The target was the single-strand DNA-binding protein of Shewanella.

Target sequence: MYRGTITLEGNIGQAPAITFLEGNERSRGEKRPILKLNVKYDRLVNGPNNEGLIDKGGVWIAVDYWKKDGPALAQLLQKGMRILVIGEPRAEPWENDQGVMEPGFCITAESISILPRRIASITLEEKAPYQPHAAQVPYQDDSSYEPRY

Starting nanobody, numbered sequentially along the chain: QVQLQESGGGLVQAGGSLRLSCAASGRAAILGIMGWFRQAPGKEREFVAAINLFGGETKYVDSVKGRFTISRDNSKNTVYLEMNSLKPEDTAVYYCGASRFPQASITSRRGYRYWGQGTQVTVSS

This is the structural model for those sequences.
Amino acid sequence: MYRGTITLEGNIGQAPAITFLEGNERSRGEKRPILKLNVKYDRLVNGPNNEGLIDKGGVWIAVDYWKKDGPALAQLLQKGMRILVIGEPRAEPWENDQGVMEPGFCITAESISILPRRIASITLEEKAPYQPHAAQVPYQDDSSYEPRY
Amino acid sequence: QVQLQESGGGLVQAGGSLRLSCAASGRAAILGIMGWFRQAPGKEREFVAAINLFGGETKYVDSVKGRFTISRDNSKNTVYLEMNSLKPEDTAVYYCGASRFPQASITSRRGYRYWGQGTQVTVSS
Repeated sequence: MYRGTITLEGNIGQAPAITFLEGNERSRGEKRPILKLNVKYDRLVNGPNNEGLIDKGGVWIAVDYWKKDGPALAQLLQKGMRILVIGEPRAEPWENDQGVMEPGFCITAESISILPRRIASITLEEKAPYQPHAAQVPYQDDSSYEPRY
Repeated sequence: QVQLQESGGGLVQAGGSLRLSCAASGRAAILGIMGWFRQAPGKEREFVAAINLFGGETKYVDSVKGRFTISRDNSKNTVYLEMNSLKPEDTAVYYCGASRFPQASITSRRGYRYWGQGTQVTVSS
């Protein structure tokens, strides 16, 4: 199946939100969490006369993320982080308070990647150890086990 | 795709309290703003209160500040309007509105794409 996708880089403009879709038979009636992001795509250029960077016109993008790791990702994401979003674009036109139709850019994200800008450190959870059932004779306490994905 | 259903209206004496609810269904998980407007007979629908569904920021029209409180329950896709110290001038049909885009002007009804059918609030003296 062929689908249209878009790749955008931008900054998270508000704290991430988790909201819920009503349950169905596939979820056995349990509500399904959706991660919502509001992402700013900026067009920054040098200003005249060495006045620094100015914004030539940015776009706010509504991002929704429906995968099961959304709540875990929401705990990692923060306002101000720079991210890369890949997903299916949509337009949801709306009329602003001046009577002008705005296109309403949206992405249903297939992936969200954190770009390391302004990140000072990252700590990973330790790997779970693997303990084979048949190997009780050797006393080896330093075995390592990489988690499965 | 989004459906909004108001409830909690009714008749109350001046100085009394009511709690309005607005339940969102359908694709409600994607909403960014929900708000309340009211319309008295012969008047335009006018802004009362709104809440940003991302950060929870609220805004109120001046005439209800300190008396009305908007809140949300994202697990139920529902917003509430707690109305205290009600006055006869609060009598109106109260409408719930919603938009996906939190950058919309939250005080203008034109910033809201989805609307409920309204619930009557009547405040008697």

All structures and changes in binding were computed, not measured.

## Alanine 29 to tyrosine

Substituting alanine 29 to tyrosine in the binder's CDR1 rendered it stickier toward the target in the prediction. Alanine had touched only target Ile34. Tyrosine also reached Leu21 and Trp66 and made a backbone hydrogen bond to Lys36, suggesting that the larger ring covered this hydrophobic patch better. This variant became the parent.

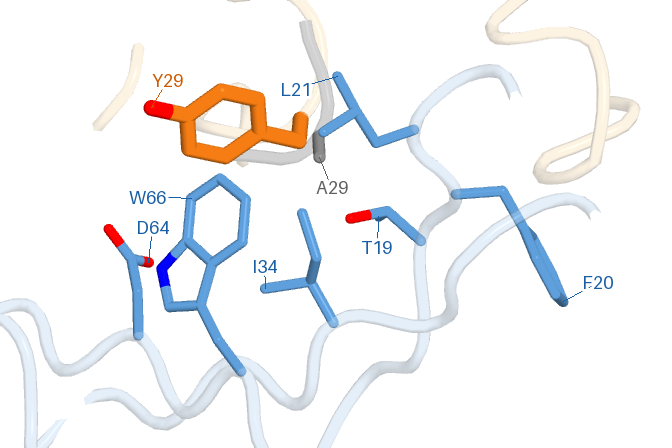
Alanine 29 (gray) to tyrosine (orange), with target residues including Leu21, Ile34 and Trp66 in blue. Here and below, any dashes link polar atoms that lie close in one sampled model; the text goes by what most predictions agree on, which may be fewer bonds.

## Glycine 32 to tryptophan

Glycine 32 to tryptophan, also in CDR1, seemed to diminish predicted affinity. Glycine had grazed target Lys36, whereas tryptophan lay against Gln14, Ala17, Lys36 and Leu37. Binder Phe54 lost contact with target Leu37 and Asn38, so the two rings probably competed for one surface.

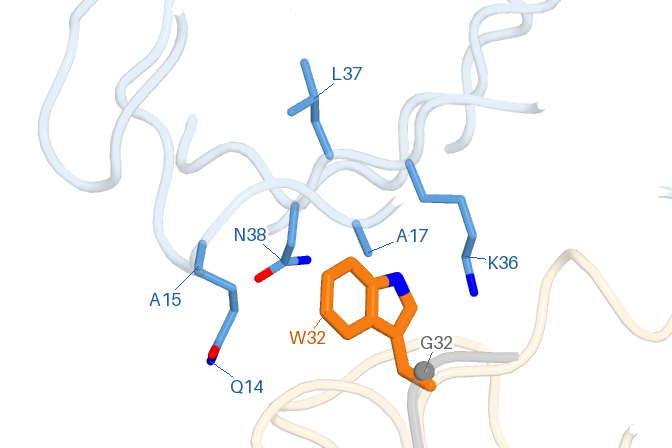
Glycine 32 to tryptophan, with target Gln14, Ala17, Lys36 and Leu37.

## Serine 105 to leucine

Compared with the parent, the variant carrying serine 105 to leucine in CDR3 showed essentially no change in computed affinity. Serine had only brushed target Glu95, Asn96 and Asp97, and leucine found no steady partner, so there was apparently little to lose.

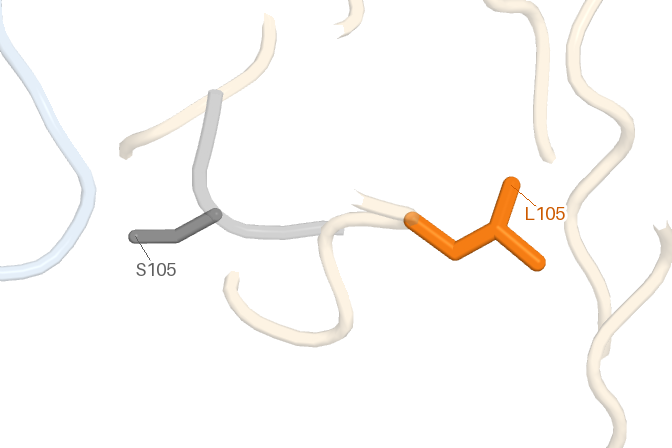
Serine 105 to leucine, with the parent overlaid on the new pose and no target residue close enough to draw.

## Phenylalanine 101 to isoleucine

With phenylalanine 101 changed to isoleucine in CDR3, the binder was predicted to bind far worse. The ring had rested against target Ala62, Trp94, Gly104 and Cys106. The variant could not be placed reliably, but a smaller, branched side chain plausibly failed to replace that broad contact.

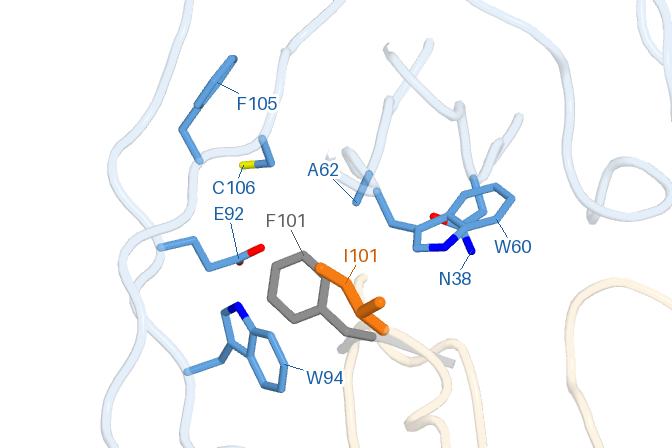
Phenylalanine 101 to isoleucine, with target Trp60, Ala62, Trp94 and Cys106.

## Alanine 104 to valine

For alanine 104 to valine in CDR3, predicted binding went down. Alanine had skimmed the target from Trp94 to Asp97, while valine held no stable contact. New hydrogen bonds elsewhere, including one from binder Ser105 to target Asp97, evidently did not compensate.

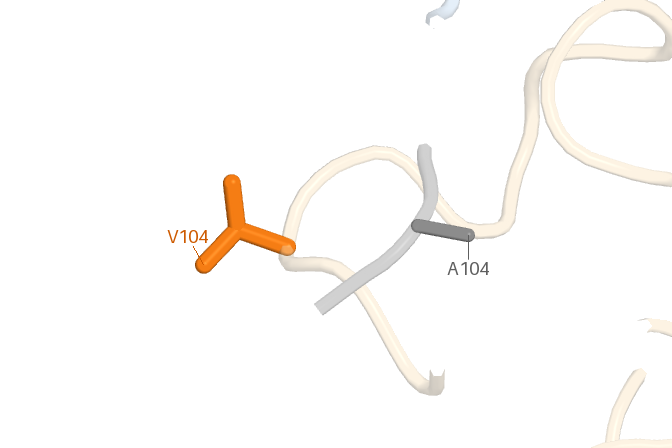
Alanine 104 to valine, with the parent overlaid on the new pose and no target residue close enough to draw.

## Phenylalanine 101 to glutamate

Phenylalanine 101 to glutamate left the modelled binder far less sticky, and no dependable pose emerged. The ring's site between target Ala62, Trp94, Gly104 and Cys106 was largely nonpolar, and burying a carboxylate there would probably be costly.

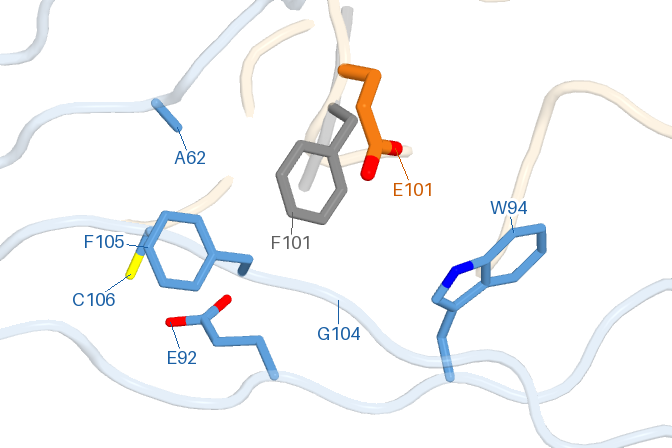
Phenylalanine 101 to glutamate, with target Ala62, Glu92, Trp94 and Cys106.

## Proline 102 to aspartate

Proline 102 to aspartate in CDR3 appeared to diminish predicted affinity sharply. Proline had sat against target Gln14 and Asn38, but aspartate scarcely reached Asn38. The pose shifted, and binder Phe101 lost target Trp94, Gly104 and Cys106. The rigid proline may have held its aromatic neighbor in place.

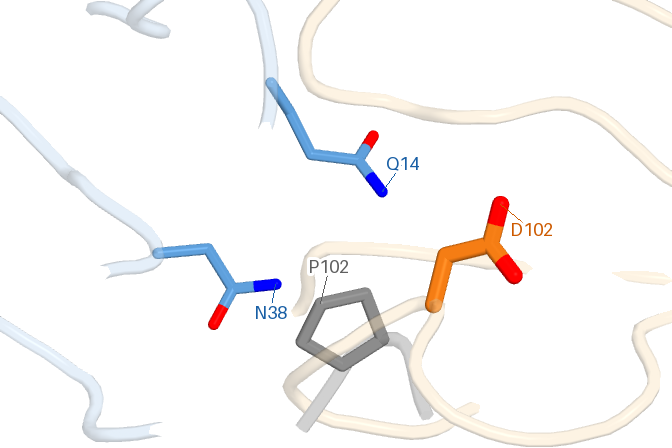
Proline 102 to aspartate, with target Gln14 and Asn38.

## Serine 105 to arginine

Relative to the parent, the variant carrying serine 105 to arginine showed a gain in predicted affinity. Where serine had made only glancing contact, arginine lay against target Asp97 and hydrogen-bonded to its backbone. Several contacts elsewhere also changed. A long, positive hydrogen-bond donor probably suited this acidic loop in a way leucine had not. This variant became the parent.

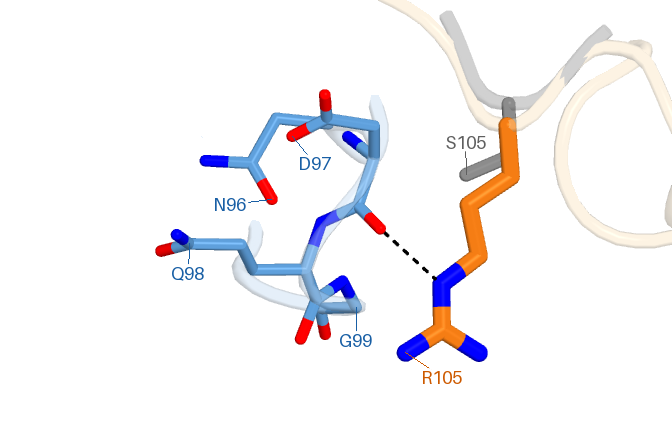
Serine 105 to arginine, with target Asn96, Asp97 and Gln98.

## Alanine 104 to tyrosine

With alanine 104 changed to tyrosine, the binder was expected to bind worse. In the new parent, alanine contacted target Trp94, whereas tyrosine met Trp60 instead. Binder Asn74 also lost its hydrogen bond to the backbone of target Ile18. The ring may have been too large to fit beside Trp94.

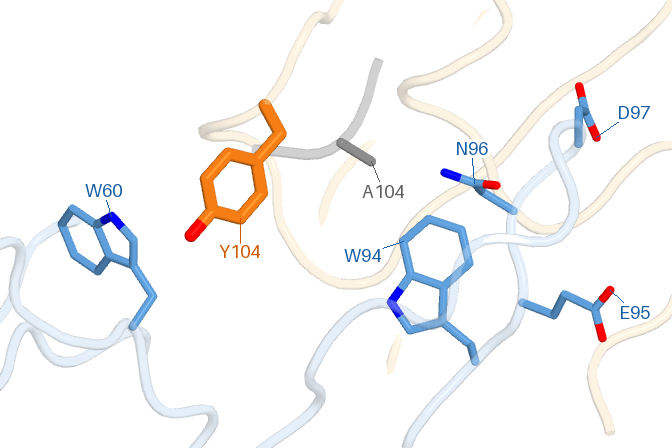
Alanine 104 to tyrosine, with target Trp60 and Trp94.

## Phenylalanine 54 to tyrosine

For phenylalanine 54 to tyrosine in CDR2, computed binding fell steeply. Tyrosine retained target Gln14, Lys36, Leu37 and Asn38 but lost Ala15, while binder Arg100 and Phe101 lost target Ala62 and Trp60, respectively. The added hydroxyl was perhaps poorly accommodated, although the contacts did not fully explain so large a drop.

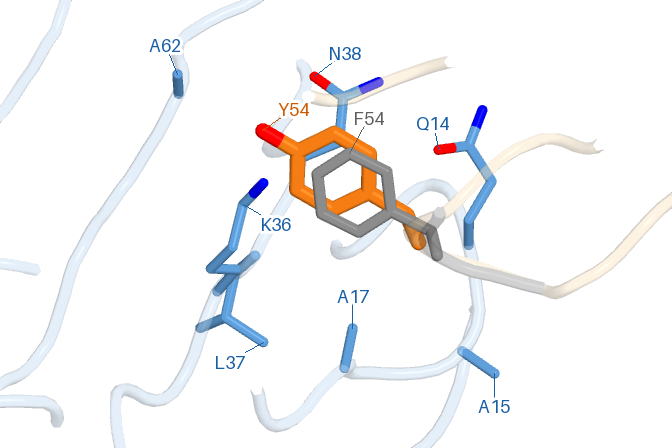
Phenylalanine 54 to tyrosine, with target Gln14, Ala15, Lys36, Leu37 and Asn38.

## Glutamine 103 to histidine

Glutamine 103 to histidine in CDR3 made the binder much less sticky in the prediction. Both residues hydrogen-bonded to target Asn38, lay against Trp60 and Trp94, and formed a backbone-to-backbone hydrogen bond with Asp97. Some contacts shifted elsewhere, but the local ones did not account for the loss.

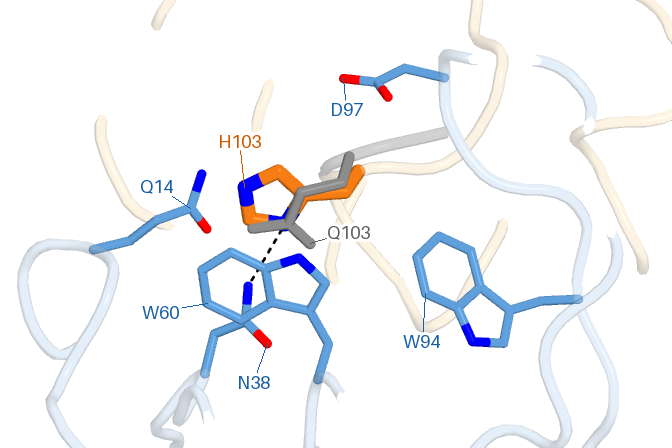
Glutamine 103 to histidine, with target Asn38, Trp60, Trp94 and Asp97.

## Arginine 110 to histidine

Arginine 110 to histidine in CDR3 seemed to leave predicted affinity intact. Each residue made only marginal contact with target Glu95, consistent with a peripheral position. The parent was retained.

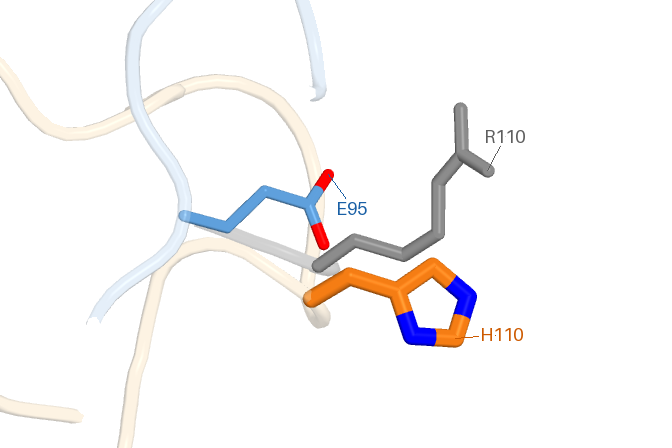
Arginine 110 to histidine, with target Glu95.

## Phenylalanine 101 to leucine

Against the parent, the variant carrying phenylalanine 101 to leucine showed a large loss of computed affinity. Leucine kept target Trp60 and Ala62 and added Asn38, but no longer reached Trp94 or Gly104. Together with the isoleucine result, this suggested that hydrophobicity alone could not replace the flat ring.

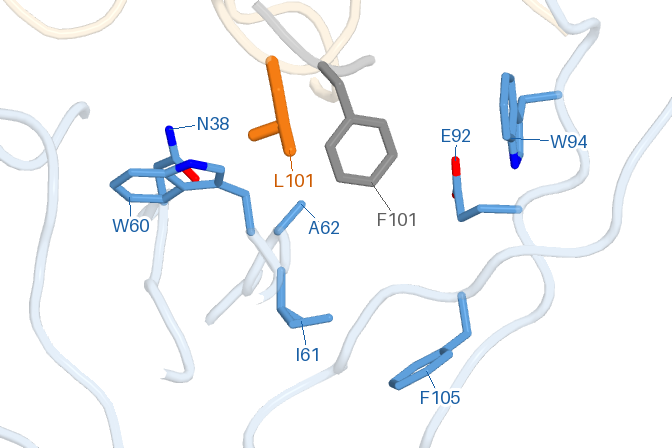
Phenylalanine 101 to leucine, with target Asn38, Trp60, Ala62 and Trp94.

## Alanine 104 to isoleucine

With alanine 104 changed to isoleucine, the binder was predicted to bind better. Both residues contacted target Trp94, so no new partner explained the gain. Isoleucine may have covered more of the indole, which tyrosine had left and the shorter valine, tested before binder Arg105 was introduced, had not held. This variant became the parent.

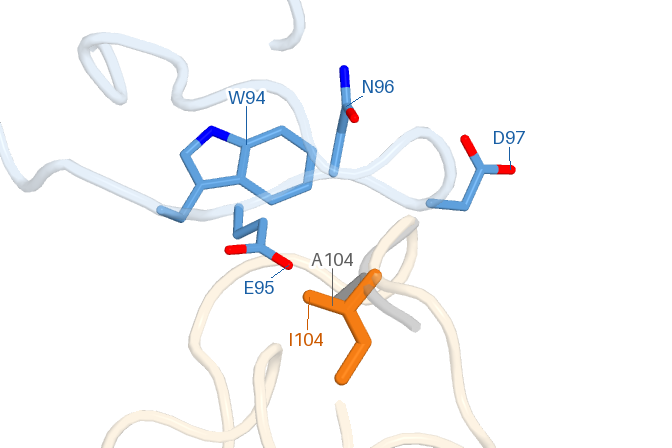
Alanine 104 to isoleucine, with target Trp94, Glu95, Asn96 and Asp97.

## Phenylalanine 54 to methionine

For phenylalanine 54 to methionine, modelled binding went down. Methionine occupied nearly the same target surface, exchanging Ala15 for Ala17. Its flexible chain presumably filled the site less well than the rigid ring.

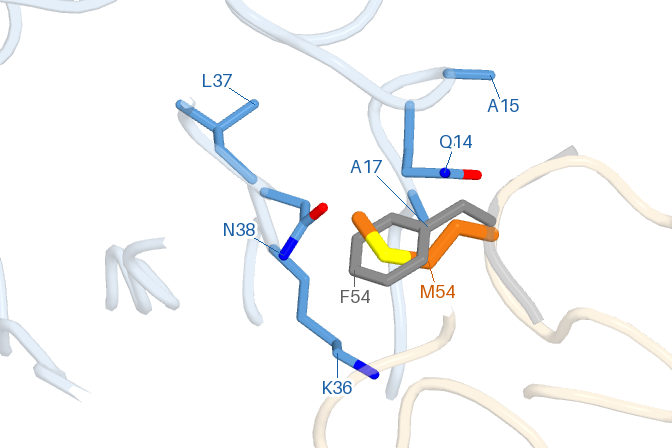
Phenylalanine 54 to methionine, with target Gln14, Ala15, Ala17 and Lys36.

## Final design and target preferences

The best design carried alanine 29 to tyrosine, alanine 104 to isoleucine and serine 105 to arginine. It was predicted to bind far better than the starting nanobody, with a confidently modelled interface.

Final sequence: QVQLQESGGGLVQAGGSLRLSCAASGRAYILGIMGWFRQAPGKEREFVAAINLFGGETKYVDSVKGRFTISRDNSKNTVYLEMNSLKPEDTAVYYCGASRFPQIRITSRRGYRYWGQGTQVTVSS

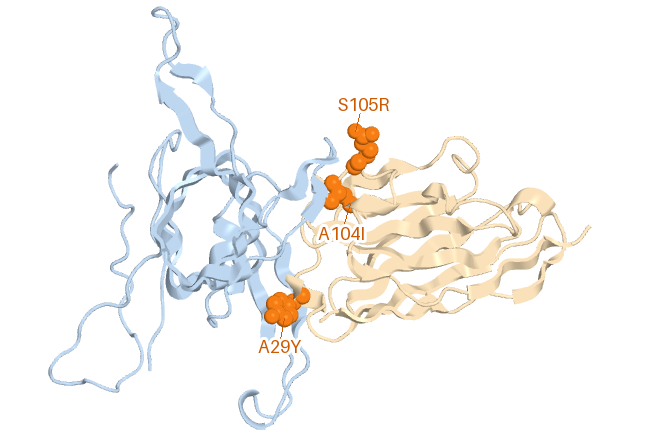
The final complex, with the target pale blue, the binder pale orange and the substituted side chains as orange spheres.

The predictions favored an interface centered on CDR3. Binder Phe101 supplied an aromatic ring against target Trp60, Ala62 and Trp94, followed by a rigid Pro102 and by Gln103, which hydrogen-bonded to target Asn38. Binder Arg100 formed salt bridges with target Asp64 and Glu92 but was never varied. In CDR2, phenylalanine was preferred at position 54, against target Gln14 and Lys36 to Asn38.

Around this core, the predictions favored a large aromatic at binder position 29 for target Leu21, Ile34 and Trp66, isoleucine at 104 for Trp94, and a long hydrogen-bond donor such as arginine at 105 for Asp97. They disfavored tryptophan at binder position 32, valine or tyrosine at 104, and every replacement tested at 54, 101, 102 and 103.